# Fitting a helical minibinder to D-galactarate dehydratase

A surface that mixes exposed backbone with nonpolar side chains poses a chemical problem: a binder must cover the oily groups without stranding polar ones away from water. The site on D-galactarate dehydratase from Roseobacteraceae presented this mixture, largely on loops and strands, to an 80-residue minibinder. All structures here were computed, and the binding outcomes were judged from those models rather than measured.

Target sequence: MAEVAPDPELTAAPPPPPAAKTQEALDTTSAAQRAAAAAPAAPEETSKLLGTTVASLGSPTEPGFWLKTPLVKTETKGRVTNKANGKSSAVTLIPIDGPATGGSRMSLPAMRLIEASLTDLTEVEVTLEG

Starting binder: SRERRFWELFKRRLRAVGYSIADIMAFGYSERRIRRLVRKAFRAAERIVAKYPGDVERQRNIRRNARSSVINYLVHVRLQ

Computed backbone of the complex, before any changes:
């Protein structure tokens, strides 16, 4: 298969309730999900570097670990790595229109996992994983 | 100044998504804190923009994305 299907575990987190107002309440991921997303790719898993993008906070109410990015053309599994600290998260890579240099939007749970400030711009490396 | 224009564009975008500075203050943010957050985003954008001299389109996107990020934060995340 040339194309990797989205990993349901990465998108399984429920949407935050309307009353959620803090970073913690908006992040509906479980500890198990965060541990799985933070874990490095299995040794036999291949990866392909797609490039660097400038990530900024996307909609905080959209749950799960994702990056909306012009670097992919189909929804697929990947990983974002924070270039400042080396921390990474497995993510669903979701295509958006625009040039590869247009920047990307990252979910609140993914930003928290890689220790990126929610109000800052964070340069990340993006890899396909499959 | 570029910082002043960044602030004016932030306010324009905030209004476009349905909020005023007064609304954000009602969420618990002081005006000083709002201005500080926007200034930090401006500085972060300019730091990255400096890496791409002459790339006007990328520079514009970086600045726009910085404003959108602060808006997403202020609209959805409350202090404490």

In the starting model, the binder's third helix met target Val54, Asp120, Leu121 and Glu123. Its fourth helix ran past target Gly102, Leu57 and Pro60, and its tail reached target Lys21 and Thr22. Each mutant was made from, and compared with, the best binder so far, called the baseline.

## The helix faces around target Leu121

With p.Ala66Tyr, the binder was expected to bind far less tightly. Ala66, in the fourth helix, had rested against target Leu121. Tyrosine added contact with target Asp120 and a hydrogen bond to the Leu121 backbone, but binder Arg47 lost its salt bridge to Asp120, binder Ile48 left target Val54, and binder Ser69 lost its bond to target Leu57. The large ring probably displaced its neighbours.

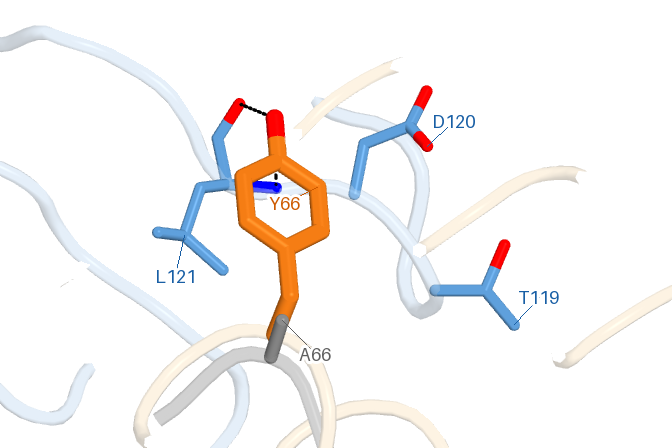
The p.Ala66Tyr mutation, with the old side chain gray, the new one orange, and target Thr119, Asp120 and Leu121 blue. The close-ups each come from a single predicted structure, whose polar contacts are dashed; a bond that most other predictions lack is treated as absent in the text.

When the binder took on p.Ile48Val and p.Arg58Lys, its predicted engagement with the target was impaired. Position 48, in the third helix, still touched target Val54 and Leu121, and position 58, in the fourth, still touched target Thr101. Binder Tyr52 gained a hydrogen bond to target Glu123. The smaller side chains may have packed less fully, but their effects were not separated.

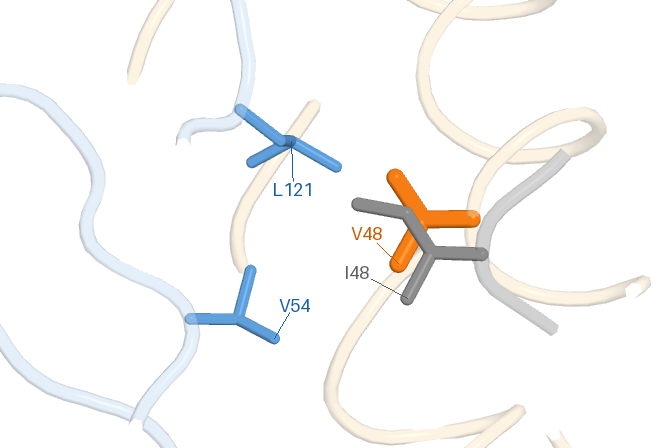
The p.Ile48Val mutation beside target Val54 and Leu121.

Against the baseline, p.Leu37Lys with p.Ser69Asp was predicted to make a far poorer binder. Leu37, in the third helix, had only grazed target Thr119, whereas Ser69, in the fourth, had hydrogen-bonded to the backbone of target Leu57 and Leu118. The mutant could not be placed reliably, so its contacts were unknown. Burying a carboxylate near backbone carbonyls was one plausible cost.

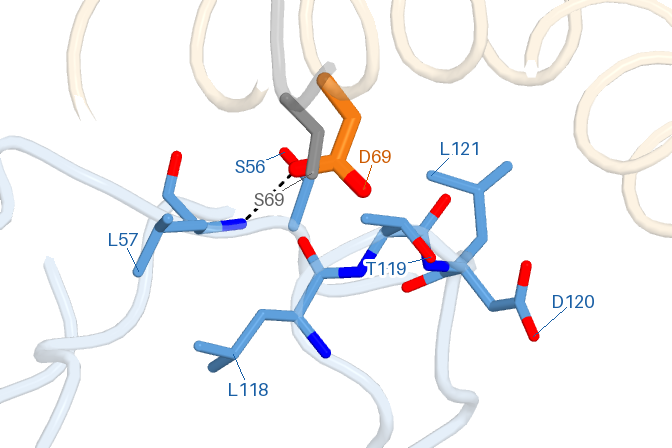
The p.Ser69Asp mutation with target Ser56, Leu57 and Leu118 to Leu121.

## The tail and the flanks of the site

With p.Val77Ile, the binder gripped the target better in the prediction. This tail residue exchanged contact with target Thr22 for contact with target Leu26, suggesting that the extra carbon reached a more hydrophobic partner. The mutant became the baseline.

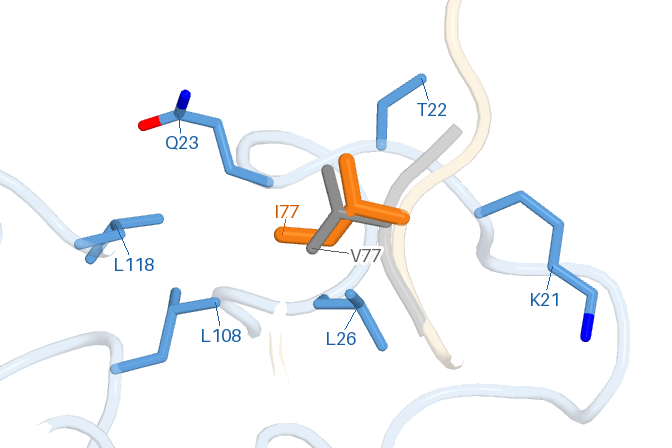
The p.Val77Ile mutation near target Thr22, Leu26, Leu108 and Leu118.

Carrying p.Ile48Phe, the binder was expected to bind about as tightly as before. Phenylalanine kept the contacts with target Val54 and Leu121 and extended to target Glu123. The patch apparently accepted a larger nonpolar group without rewarding it, and Ile48 stayed.

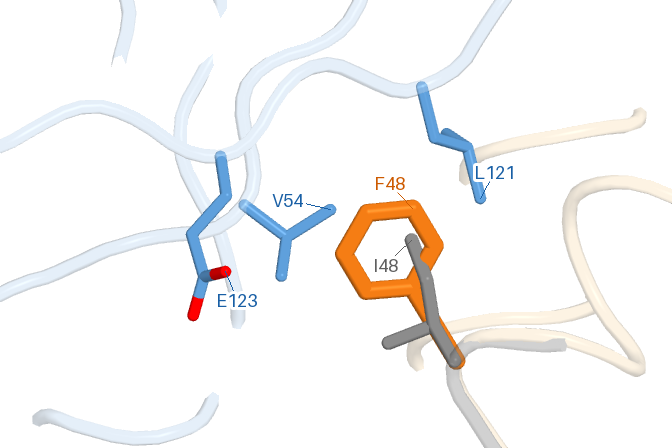
The p.Ile48Phe mutation beside target Val54, Leu121 and Glu123.

Once the binder acquired p.His76Met and p.Gln80Leu, its modelled engagement was severely impaired. His76, at the end of the fourth helix, had leaned on target Pro60; methionine also reached target Leu26, Leu108 and Leu118. Terminal residue 80 lost its contact with target Thr22. Although hydrogen bonds appeared elsewhere, binder Ser69 lost its bonds to the target backbone and binder Asn72 left Pro60. The new packing may have pulled the helix out of position.

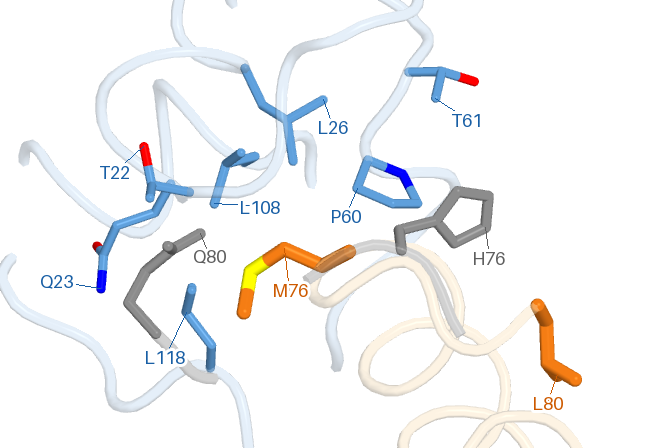
The p.His76Met and p.Gln80Leu mutations with target Thr22, Leu26, Pro60, Leu108 and Leu118.

Relative to the baseline, p.Arg58Lys with p.Ala66Asp was predicted to give a much poorer binder. Lys58 scarcely reached target Thr101, while Asp66 lay against target Leu121, as alanine had. A charge pressed against leucine loses water without gaining a partner. The milder loss in the earlier Lys58 mutant pointed toward aspartate, without isolating it.

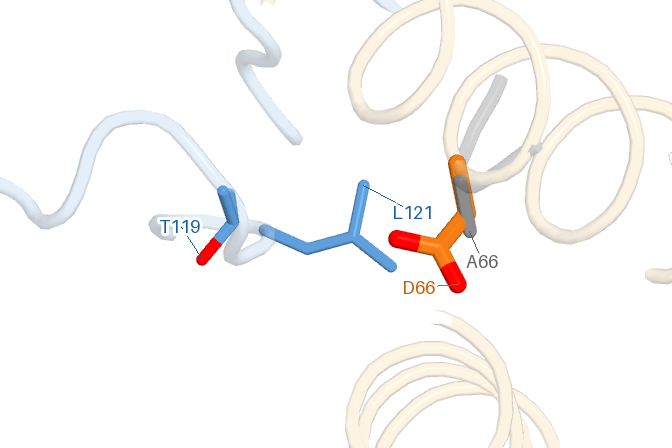
The p.Ala66Asp mutation beside target Thr119 and Leu121.

With p.His76Asn and p.Arg78Glu, the binder's computed grip was far worse. Asn76 still touched target Pro60. In the tail, Glu78 kept the backbone-to-backbone hydrogen bond with target Lys21 and removed a close pairing of positive charges. However, binder Ser69 lost its bond to target Leu57, binder Asn72 left Pro60, and binder Gln80 left target Thr22. These losses may have outweighed any electrostatic relief.

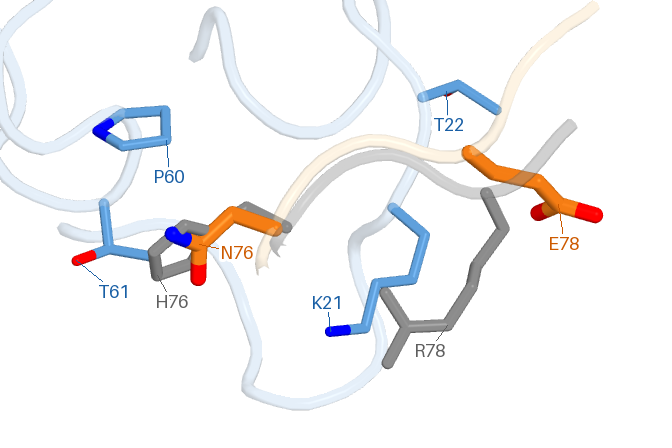
The p.His76Asn and p.Arg78Glu mutations with target Lys21, Thr22, Pro60 and Thr61.

With p.Tyr52His and p.Ile77Phe, the binder was expected to bind less tightly. Loop residue 52 lost its marginal contact with target Glu123. Phe77 kept target Leu26 and spread onto target Thr22, Gln23, Pro60, Leu108 and Leu118. The contacts did not readily explain the decline.

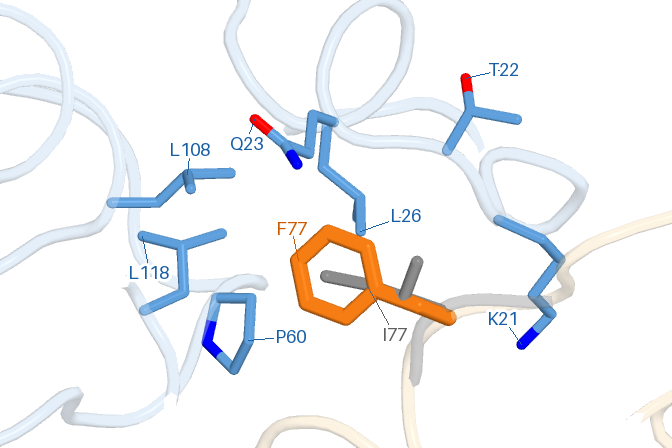
The p.Ile77Phe mutation among target Thr22, Gln23, Leu26, Pro60, Leu108 and Leu118.

## The target loop around Thr119

When the binder took on p.Lys40His, its predicted engagement was preserved. Lys40, in the third helix, had brushed target Ser117 and Thr119, and histidine settled against Thr119. This peripheral contact seemed to matter little, and the baseline kept lysine.

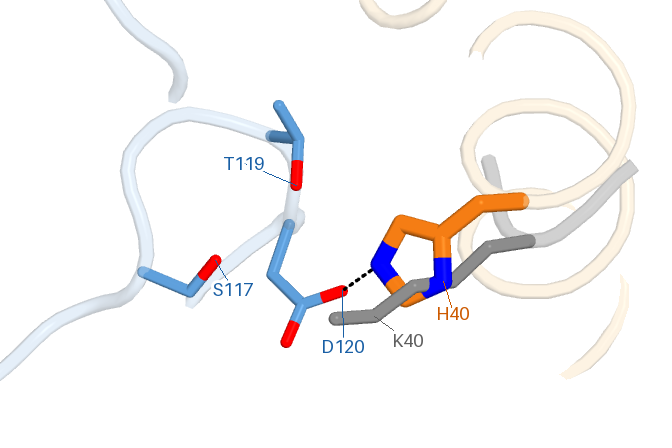
The p.Lys40His mutation near target Ser117, Thr119 and Asp120.

Against the baseline, p.Tyr73Trp was predicted to leave a poorer binder. Both rings at this fourth-helix position lay on target Leu118 and Thr119, so the contacts offered no clear cause. The bulkier indole may have fitted the same surface less comfortably.

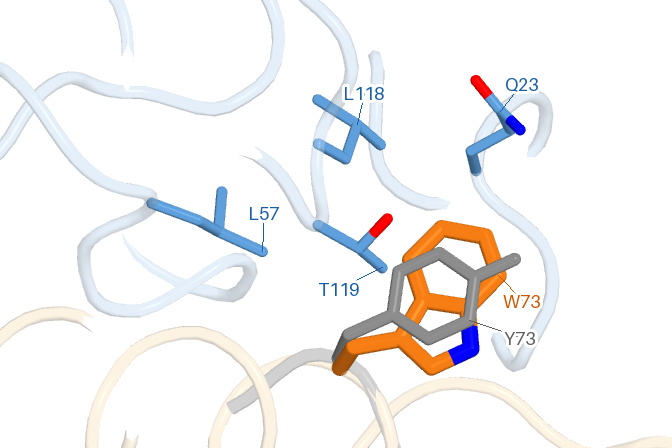
The p.Tyr73Trp mutation with target Gln23, Leu57, Leu118 and Thr119.

## The target backbone around Leu57 and its surroundings

With p.Ser69Gly and p.Asn72Phe, the binder was modelled to grip better. Both fourth-helix positions gave up side-chain hydrogen bonds to the target backbone. Gly69 only skimmed target Ser56, Leu57 and Leu118, while Phe72 covered target Gly58 and Ser59 as well as asparagine's partners, Leu57 and Pro60. Binder Asn65 gained a backbone hydrogen bond to Ser56. Glycine may have let the helix settle closer, or the ring may have improved packing. Both mutations entered the baseline.

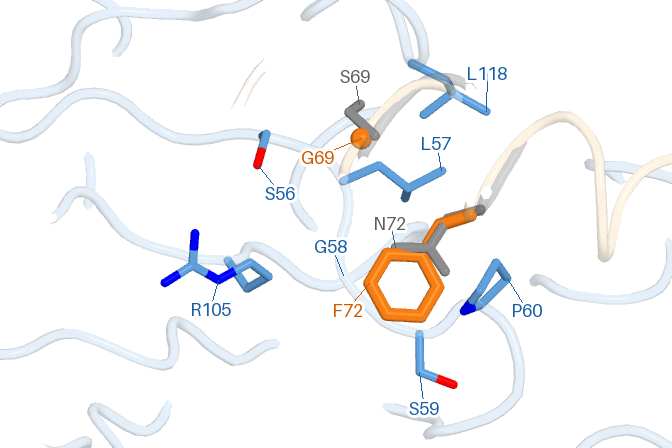
The p.Ser69Gly and p.Asn72Phe mutations with target Ser56 to Pro60, Arg105 and Leu118.

Bearing p.Asn61Asp and p.Phe72Met, the binder was expected to bind about as tightly as the baseline. Position 61, in the fourth helix, stayed against target Gly102, and methionine covered target Leu57 to Pro60 as phenylalanine had. An aromatic ring thus appeared dispensable. Neither mutation was kept.

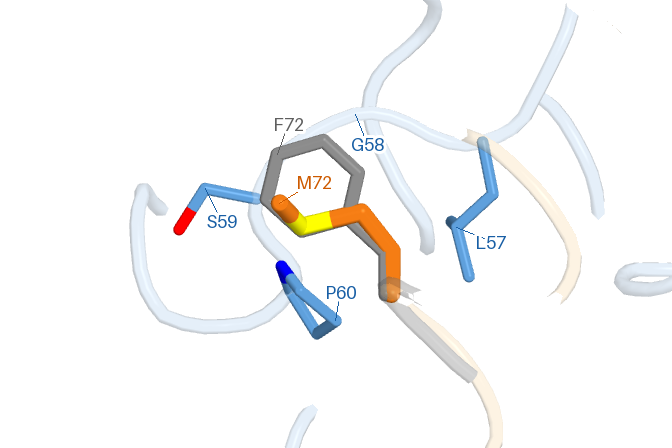
The p.Phe72Met mutation along target Leu57, Gly58, Ser59 and Pro60.

After the binder acquired p.Phe72Met and p.His76Tyr, its computed engagement was preserved. Met72 lost target Ser59, while Tyr76 retained target Pro60 and added target Thr61. Tyrosine plausibly stood in for histidine as a flat ring against proline. The baseline remained in place.

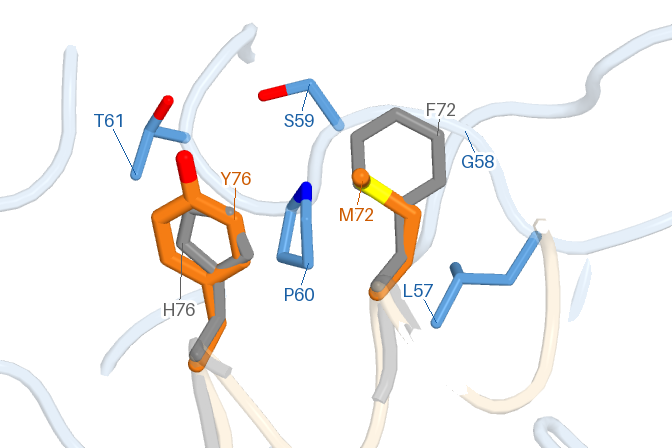
The p.Phe72Met and p.His76Tyr mutations along target Leu57 to Thr61.

Compared with the baseline, p.Lys40Arg with p.Ala41Gly was predicted to leave binding essentially unchanged. Lys40 hydrogen-bonded to target Thr119 in this baseline, and arginine also bonded to target Ser117. Neighbouring binder residue 41 grazed Thr119 either way. An exposed hydrogen bond may have added little, or glycine's cost to the helix may have offset it. The pair was not retained.

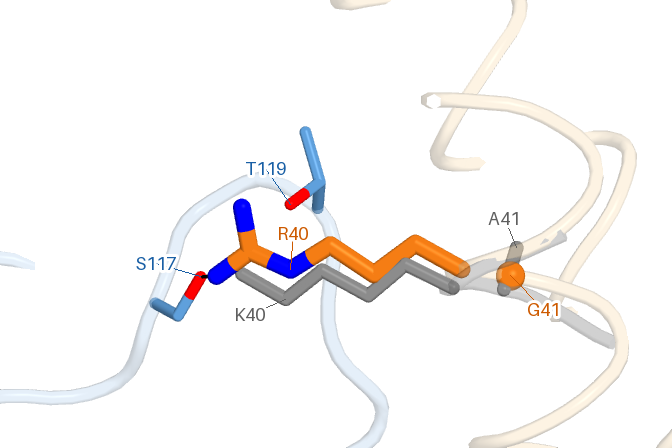
The p.Lys40Arg and p.Ala41Gly mutations beside target Ser117 and Thr119.

With p.Tyr73Trp and p.His76Gln, the binder's predicted grip was far worse. Trp73 added target Leu57 to its partners, but Gln76 lost target Pro60. Despite new contacts from binder Tyr52 and Ile77, the backbone hydrogen bonds from binder Asn65 to target Ser56 and from binder Arg78 to target Lys21 disappeared. Tryptophan alone had cost less on an earlier baseline, suggesting that losing the ring at 76 compounded the damage.

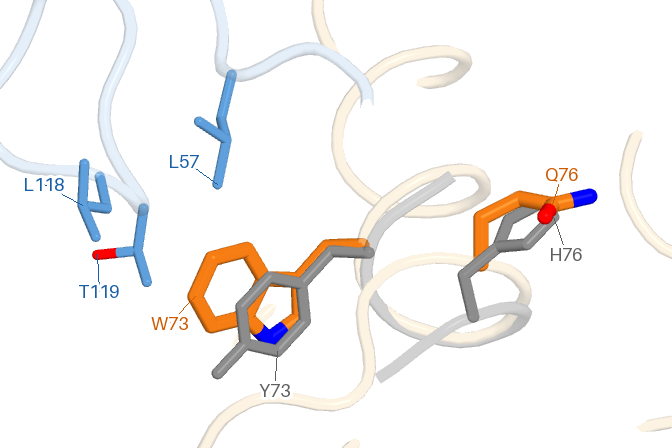
The p.Tyr73Trp and p.His76Gln mutations near target Leu57, Leu118 and Thr119, with the old binder laid onto the new pose.

With p.Phe72Asn and p.Leu79Pro, the binder was expected to bind more tightly. The restored Asn72 gave up target Ser59 but regained its hydrogen bond to the backbone of target Leu57, while touching target Gly58 and Pro60. Tail residue 79 made no stable target contact before or after, although proline may have stiffened the tail. Their contributions were not separated, and both were kept.

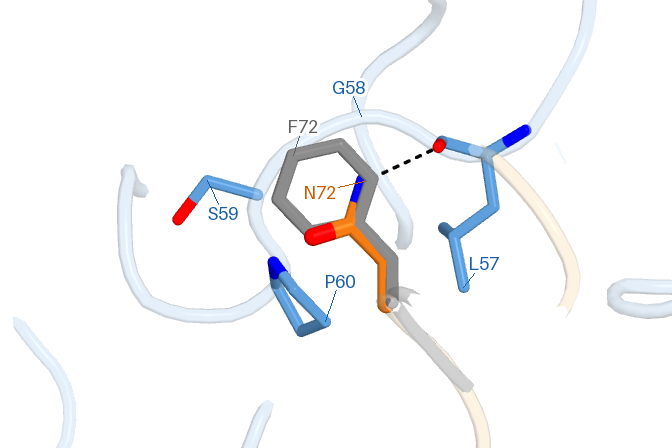
The p.Phe72Asn mutation along target Leu57, Gly58, Ser59 and Pro60.

## The interface as a whole

The best design differed from the start by p.Ser69Gly, p.Val77Ile and p.Leu79Pro. It was predicted to bind far better than the start, with a confidently modelled interface.

Final binder: SRERRFWELFKRRLRAVGYSIADIMAFGYSERRIRRLVRKAFRAAERIVAKYPGDVERQRNIRRNARSGVINYLVHIRPQ

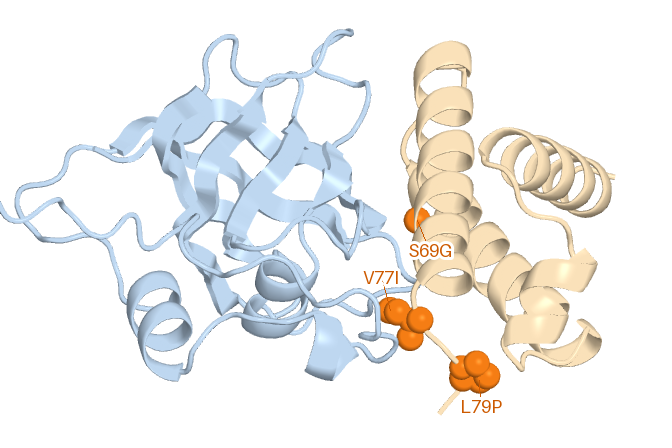
The final complex, with the target pale blue, the binder pale orange, and side chains that differ from the start as orange spheres.

The predictions favored a fourth helix with small residues facing the target: alanine at 66 against target Leu121, and glycine at 69, though glycine was never tested alone. Around them, binder Asn65 and Asn72 supplied hydrogen bonds to the target backbone, and binder Tyr73 covered target Leu118 and Thr119. Position 76 appeared to need a ring, histidine or tyrosine, against target Pro60, although every replacement there came with another mutation.

On the flanks, the models favored binder Ile77 against target Leu26, a tail backbone paired with target Lys21, and a sizeable nonpolar residue at binder position 48. Binder Arg47 and Lys51 formed salt bridges with target Asp120 and Glu123 but were never varied, while binder position 40 tolerated change.

The predictions argued against bulk at 66 and tryptophan at 73 and, less directly, against aspartate at 66 or 69. Added contacts alone were a poor guide: mutants that gained them while losing established backbone hydrogen bonds elsewhere were repeatedly predicted to bind far worse.